# Side chains at the interface of a nanobody and a type-4 uracil-DNA glycosylase

The target is a bacterial type-4 uracil-DNA glycosylase, a repair enzyme that removes uracil from DNA. The site considered here consists of two helices and their adjoining loops, and the binder is a nanobody (VHH).

Target sequence: MSEYEELRAACLQCTACALAEKRRQVVFGVGPVPCDLMLIGEAPGADEDEQGIPFVGRAGQLLTKMLSSVNINREADIYIANICKCRPPENRNPEPEEANACKHWLQDQIRLVQPRIMVLAGSVAMRNMLGEEMPGITKARGQWTVCEGIDTLIIFHPSYLLRNASSAVGSPKWLTWQDLRAVKSALEYKKLEGQES

Starting nanobody: EVQLLESGGGLVQPGGSLRLSCAASGFSSDYPTDSWVRQAPGKGPEWVSGIVPIIELIYYADSVKGRFTISRDNSKNTLYLQMNSLRAEDTAVYYCARSKGGDPASVSGIDYRGQGTLVTVSS

Residues are numbered sequentially along each chain, without an antibody numbering scheme. All structures and binding effects described here are computed, and only experiments could confirm them.

In the starting model, the nanobody's CDR2 loop gathers Val52, Ile55, Leu57 and Tyr59 around target Trp177, while its Ile54 rests against target Lys65 and Ser69. CDR1 meets target Ser69 and Asn71, and CDR3 reaches target Asn71, Trp177 and Arg181. Each candidate adds one nanobody mutation to the current lead, the best design up to that point.

## CDR3 beside target Asn71 and Arg181

The first candidate carries Lys100→Leu, at a residue whose backbone hydrogen-bonds to target Asn71. Checked in silico, it looks like a major downgrade. The variant cannot be placed reliably on the target, so its contacts offer no explanation. Leucine has the same backbone groups, which suggests that the lysine side chain matters indirectly, perhaps through loop shape.

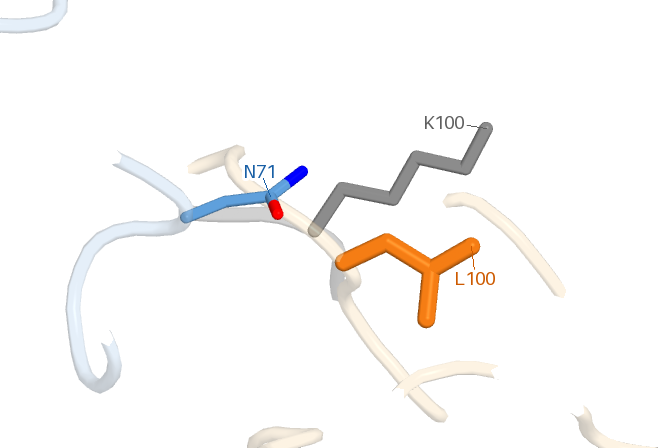
Lys100→Leu near target Asn71, with the variant laid onto the earlier design's pose, the old side chain in gray, the new one in orange and the target residue in blue. The close-ups each come from a single predicted structure, whose polar contacts are dashed; the text goes by what most predictions agree on, which may be fewer bonds.

Gly102→Asp adds a side chain where glycine only grazes target Arg181. The nanobody bearing it is predicted to stick far worse than the current lead. No dependable bound arrangement emerges. Although an acid beside arginine looks attractive, the loop may need glycine's small size or backbone freedom here.

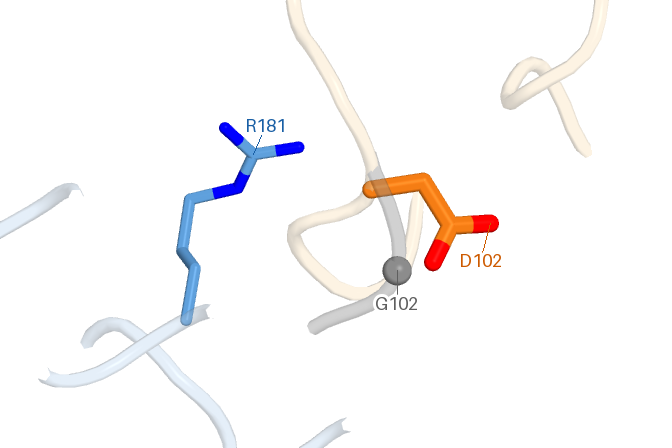
Gly102→Asp beside target Arg181.

Asp103→Gly removes a side chain that lies against target Arg181 and forms a salt bridge with it. When this mutation enters the current lead, predicted binding holds steady. Gly103 makes only glancing contact with target Arg181 and Ser185, so the salt bridge seems to contribute little, as is common for charge pairs exposed to water. The lead keeps Asp103.

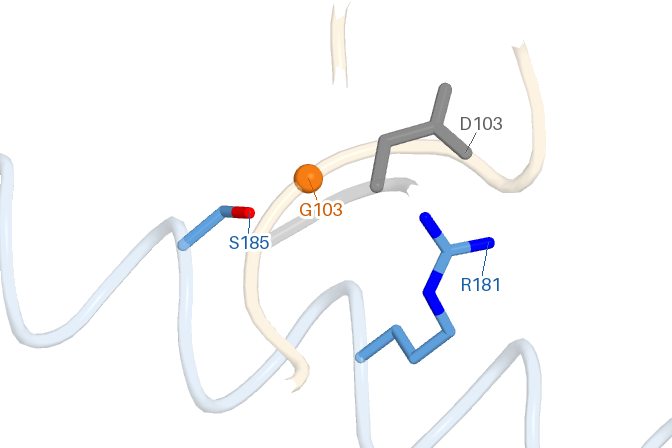
Asp103→Gly with target Arg181 and Ser185.

Pro104→Ile replaces a ring that rests on target Trp177 and Arg181. Relative to the current lead, the modelled interaction is neither stronger nor weaker. Isoleucine keeps only the tryptophan contact, suggesting that another nonpolar group can serve here. The starting design remains the lead.

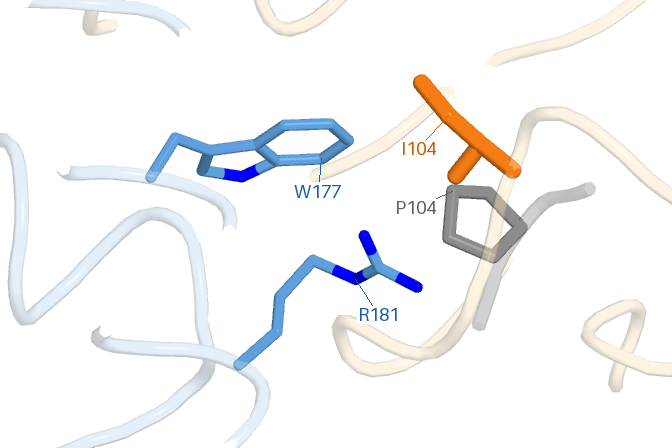
Pro104→Ile with target Trp177 and Arg181.

## CDR1 and CDR2 across the two helices

Ile58→Tyr changes a CDR2 residue that has no consistent contact with the target. In silico, it looks like an upgrade, and this candidate becomes the current lead. Tyr58 merely brushes target Ser167, too little to explain the gain. The effect may be indirect: in the new lead's model, the backbones of nanobody Gly101 and Gly102 hydrogen-bond to target Arg181.

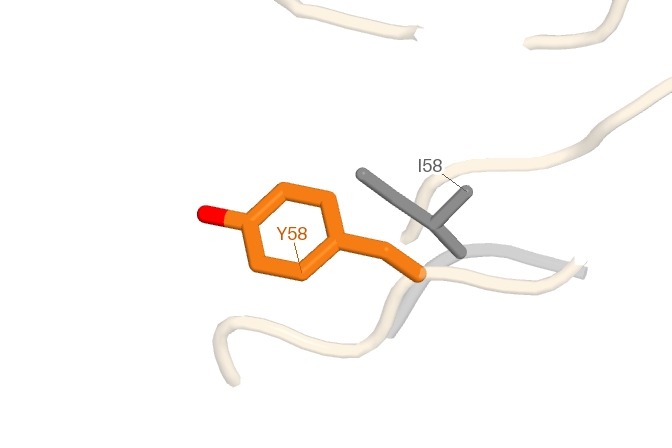
Ile58→Tyr, with no target residue close enough to be drawn.

Tyr59→Arg exchanges an aromatic ring lying on target Trp177 for a flexible, positively charged chain. This nanobody is expected to hold the target less well than the current lead. Arg59 touches target Val169 instead of the tryptophan, and target Arg181 loses both its hydrogen bond with nanobody Gly102 and its packing with nanobody Pro104. Giving up the aromatic contact probably costs something locally and may also unsettle CDR3.

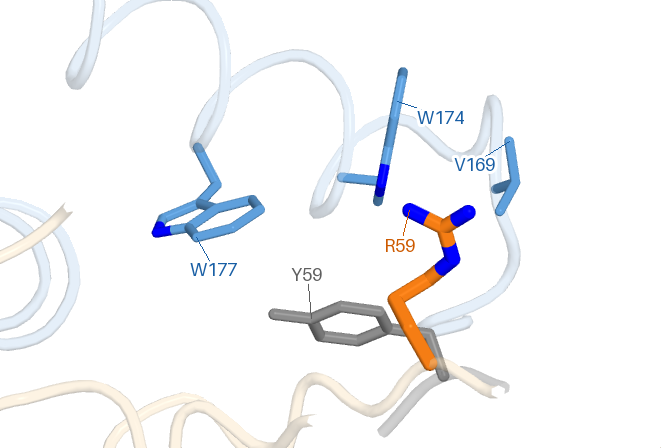
Tyr59→Arg with target Val169, Trp174 and Trp177.

In CDR1, Pro32→Ser alters a residue that sits against target Ser69 and Asn71. With serine introduced, computed binding declines. Ser32 still touches target Ser69 and adds a hydrogen bond to its backbone, but the Asn71 contact disappears, as do the links from nanobody Gly102 and Pro104 to target Arg181. The new bond apparently cannot make up for proline's shape and rigidity.

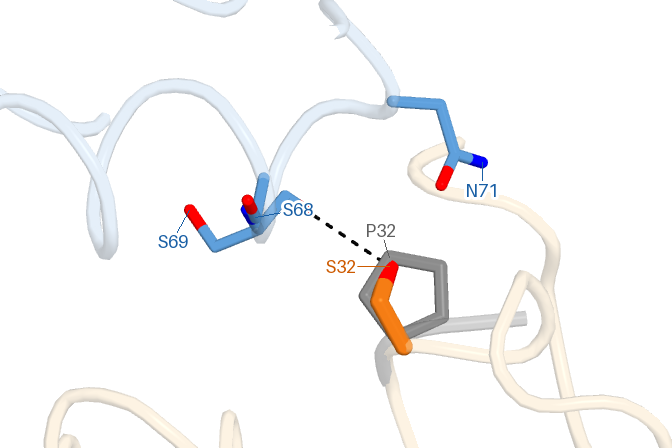
Pro32→Ser with target Ser68, Ser69 and Asn71.

Ile55→Leu changes a CDR2 residue that spans both helices, touching target Lys65, Met66, Ser69 and Trp177 while its backbone hydrogen-bonds to target Lys173. Compared with the current lead, the predicted interaction is much weaker. Leucine retains all these partners, so the contacts do not account for the loss. Isoleucine branches closer to the backbone, and that shape may fit the surface or support the loop better.

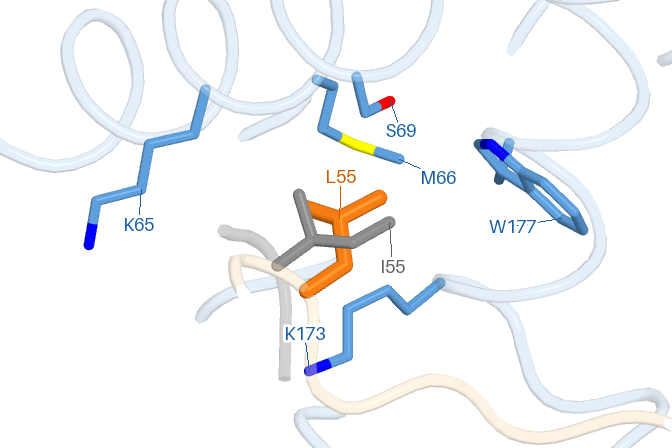
Ile55→Leu among target Lys65, Met66, Ser69, Lys173 and Trp177.

Tyr59→Leu puts a smaller, aliphatic side chain in place of the ring on target Trp177. Evaluated computationally, it looks like a step down. Leu59 still reaches the tryptophan. At target Arg181, nanobody Asp103 gains a salt bridge, but nanobody Gly101 and Gly102 lose their hydrogen bonds and Pro104 its packing. Taken with the arginine result, this suggests that position 59 needs a broad aromatic surface.

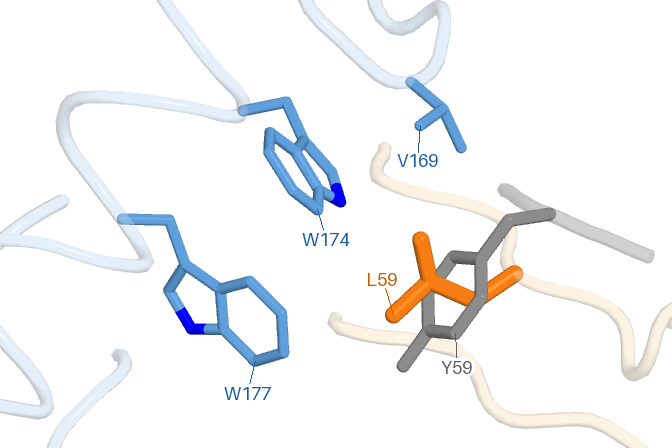
Tyr59→Leu with target Val169, Trp174 and Trp177.

Pro32→Ile offers a larger nonpolar group where proline meets target Ser69 and Asn71. The resulting nanobody is predicted to bind less well than the current lead. Ile32 keeps only the Ser69 contact, and nanobody Gly101 and Gly102 no longer bond to target Arg181. Since polar and nonpolar replacements both fall short, proline's ring itself is probably what suits this position.

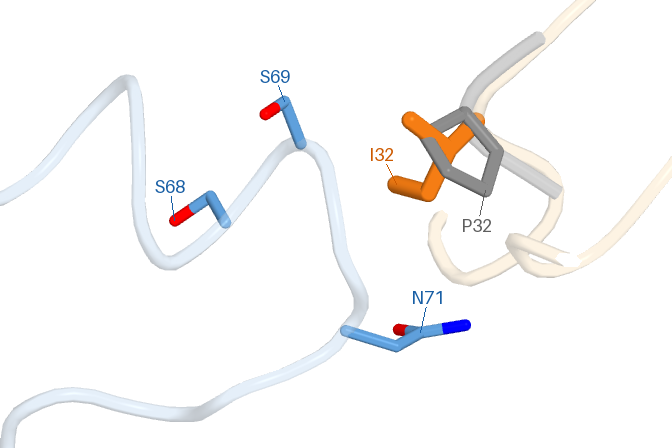
Pro32→Ile with target Ser68, Ser69 and Asn71.

## CDR3 along the target's Arg181 helix

Gly101→Trp places the largest side chain on a residue whose backbone hydrogen-bonds to target Arg181. When it is introduced into the current lead, modelled binding drops sharply. The complex has no trustworthy geometry to inspect, but the rigid indole ring may be too bulky to settle beside the helix.

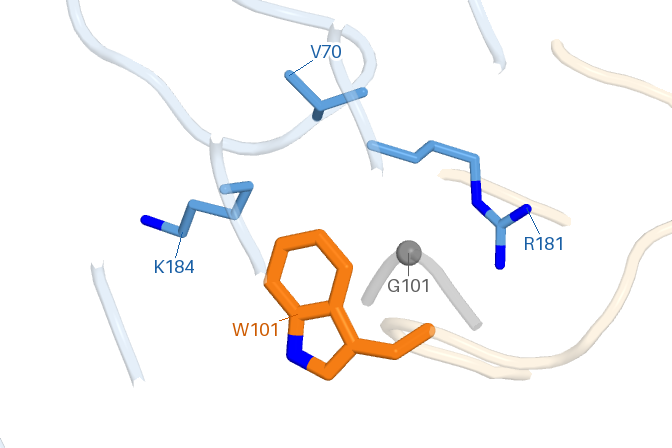
Gly101→Trp with target Val70, Arg181 and Lys184.

Gly102→Asp now appears in the Tyr58 background, where the glycine backbone hydrogen-bonds to target Arg181. Relative to the current lead, it makes the computed interaction far weaker. Asp102 scarcely reaches the arginine and forms no salt bridge, while the backbone bond and nanobody Pro104's contact with that arginine both vanish. A large loss in two backgrounds supports the idea that this part of the loop needs glycine.

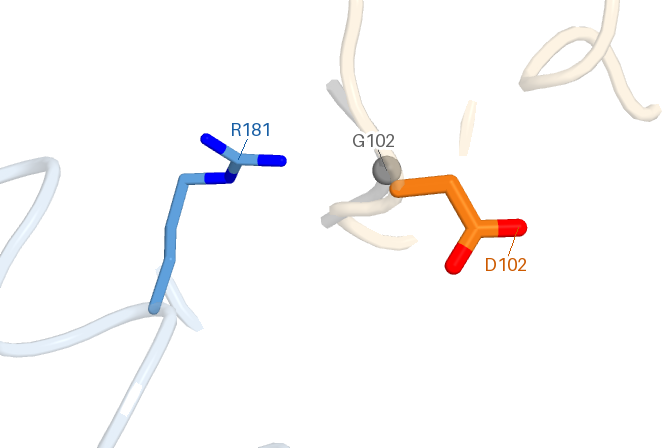
Gly102→Asp in the Tyr58 background, beside target Arg181.

Gly101→Gln adds a long, neutral, polar side chain to the neighboring glycine, which also bonds to target Arg181 through its backbone. Checked in silico, it looks like an improvement and becomes the current lead. Gln101 lies against target Lys184 and hydrogen-bonds to target Ser185, and nanobody Tyr59 gains contact with target Trp174. A slender, flexible side chain can apparently follow the helix to a polar partner where tryptophan is not tolerated.

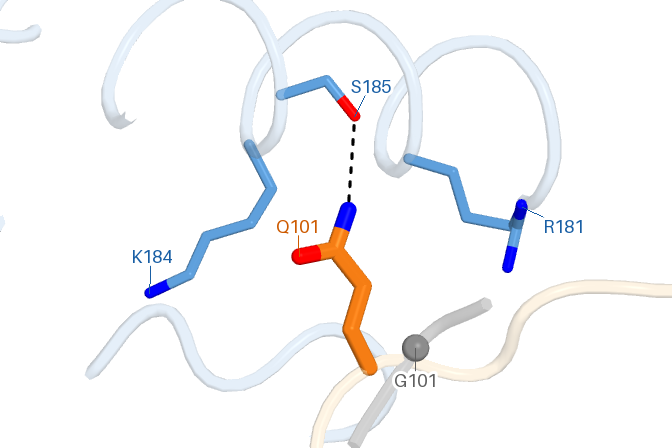
Gly101→Gln with target Arg181, Lys184 and Ser185.

## The surface around target Trp174

Ala105→Phe enlarges a CDR3 residue that makes no lasting contact with the target. The nanobody bearing it is predicted to stick better than the current lead, and the mutation is carried forward. Phe105 rests on target Trp174, probably covering nonpolar surface that alanine's methyl group cannot reach.

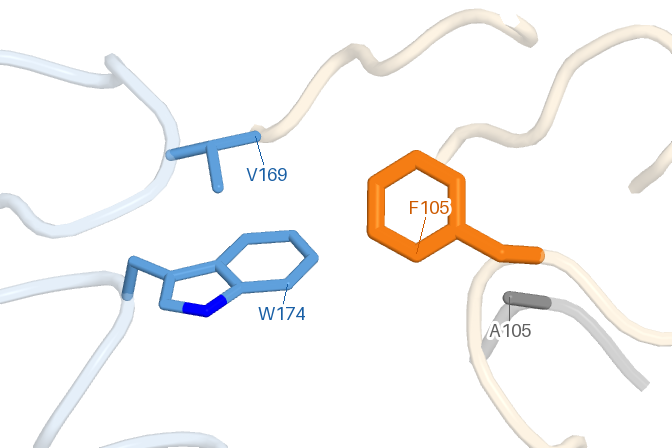
Ala105→Phe with target Val169 and Trp174.

Leu57→Tyr brings an aromatic ring to a CDR2 position that touches target Ser167, Lys173, Trp174 and Trp177. With this mutation in the current lead, predicted binding falls steeply. The model gives no convincing placement for the variant. A plausible reading is that leucine already fills the space among these neighbors, leaving no room for a longer ring with a polar tip.

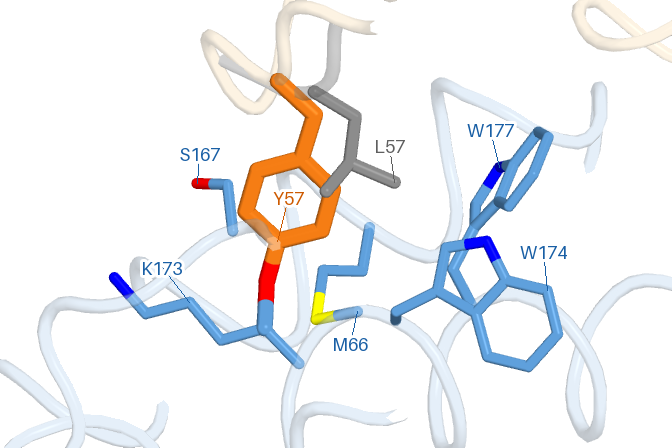
Leu57→Tyr among target Met66, Ser167, Lys173, Trp174 and Trp177.

Tyr59→Trp widens the ring that now contacts both Trp174 and Trp177 of the target. Relative to the current lead, the modelled interaction is stronger, and this candidate takes over. Trp59 keeps both partners and adds target Val169. Meanwhile, nanobody Gln101 gains packing against target Arg181, and nanobody Asp103 loses its salt bridge. Broader aromatic coverage is the likely benefit, consistent with the poorer results for arginine and leucine.

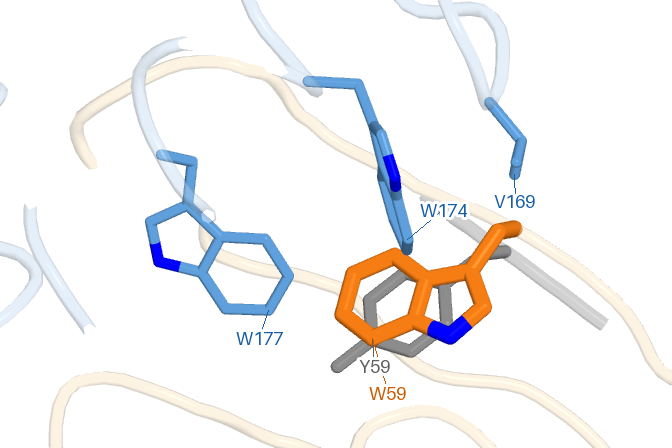
Tyr59→Trp with target Val169, Trp174 and Trp177.

## The edges at target Ser185 and Ser167

Gln101→Leu replaces a side chain that lies along target Arg181 and Lys184 and hydrogen-bonds to target Ser185 and the Arg181 backbone. In silico, it looks like a wash, so glutamine stays. Leu101 preserves the packing without either hydrogen bond. Packing may therefore be this position's main contribution, or leucine's greater hydrophobicity may offset the missing bonds.

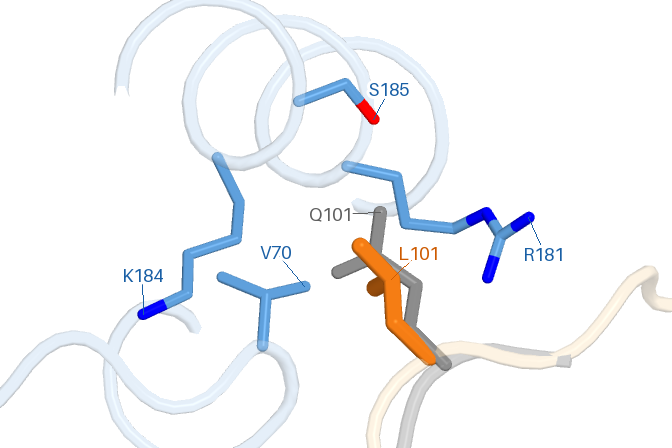
Gln101→Leu with target Val70, Arg181, Lys184 and Ser185.

Tyr58→Phe removes the hydroxyl from a ring that, in the current lead, sits against target Ser167. This nanobody is expected to bind about as well as the lead, which keeps its tyrosine. Phe58 makes the same contact, suggesting that the ring matters more than the hydroxyl.

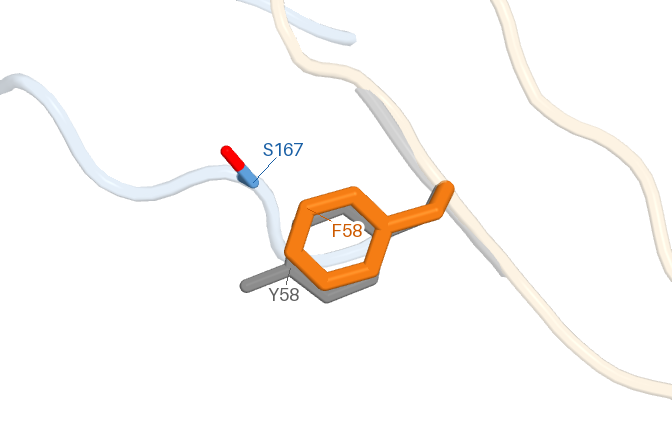
Tyr58→Phe beside target Ser167.

## The whole interface

The best design carries Ile58→Tyr + Tyr59→Trp + Gly101→Gln + Ala105→Phe. It is predicted to bind far better than the starting nanobody, and its interface is modelled with confidence.

Final nanobody: EVQLLESGGGLVQPGGSLRLSCAASGFSSDYPTDSWVRQAPGKGPEWVSGIVPIIELYWYADSVKGRFTISRDNSKNTLYLQMNSLRAEDTAVYYCARSKQGDPFSVSGIDYRGQGTLVTVSS

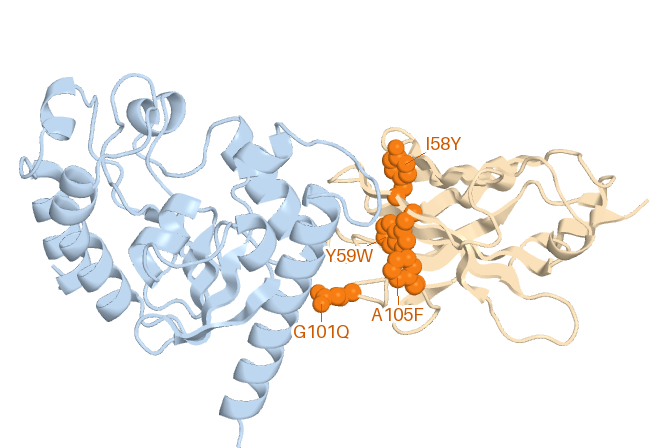
The final complex, with the target in pale blue, the nanobody in pale orange and the side chains that differ from the start as orange spheres.

The predictions favor a binder that covers target Trp174, Trp177 and Val169 with well-fitted nonpolar side chains. At the center, that means the nanobody's Ile55 and Leu57. Around them, aromatic rings are preferred: tryptophan at 59, phenylalanine at 105, and tyrosine or phenylalanine at 58 beside target Ser167. Proline and isoleucine serve about equally at 104.

Along the target helix from Arg181 to Ser185, the models favor a medium-sized, flexible side chain at nanobody position 101, either glutamine or leucine, followed by glycine at 102. The salt bridge from nanobody Asp103 appears dispensable. Near target Ser69 and Asn71, they favor keeping the nanobody's Pro32, and Lys100 is preferred over leucine even though it is not among the final contacts.

The changes to avoid, according to these predictions, are bulky rings at nanobody positions 57 and 101, aspartate at 102, the loss of the aromatic ring at 59, and even the seemingly mild exchange of isoleucine for leucine at 55.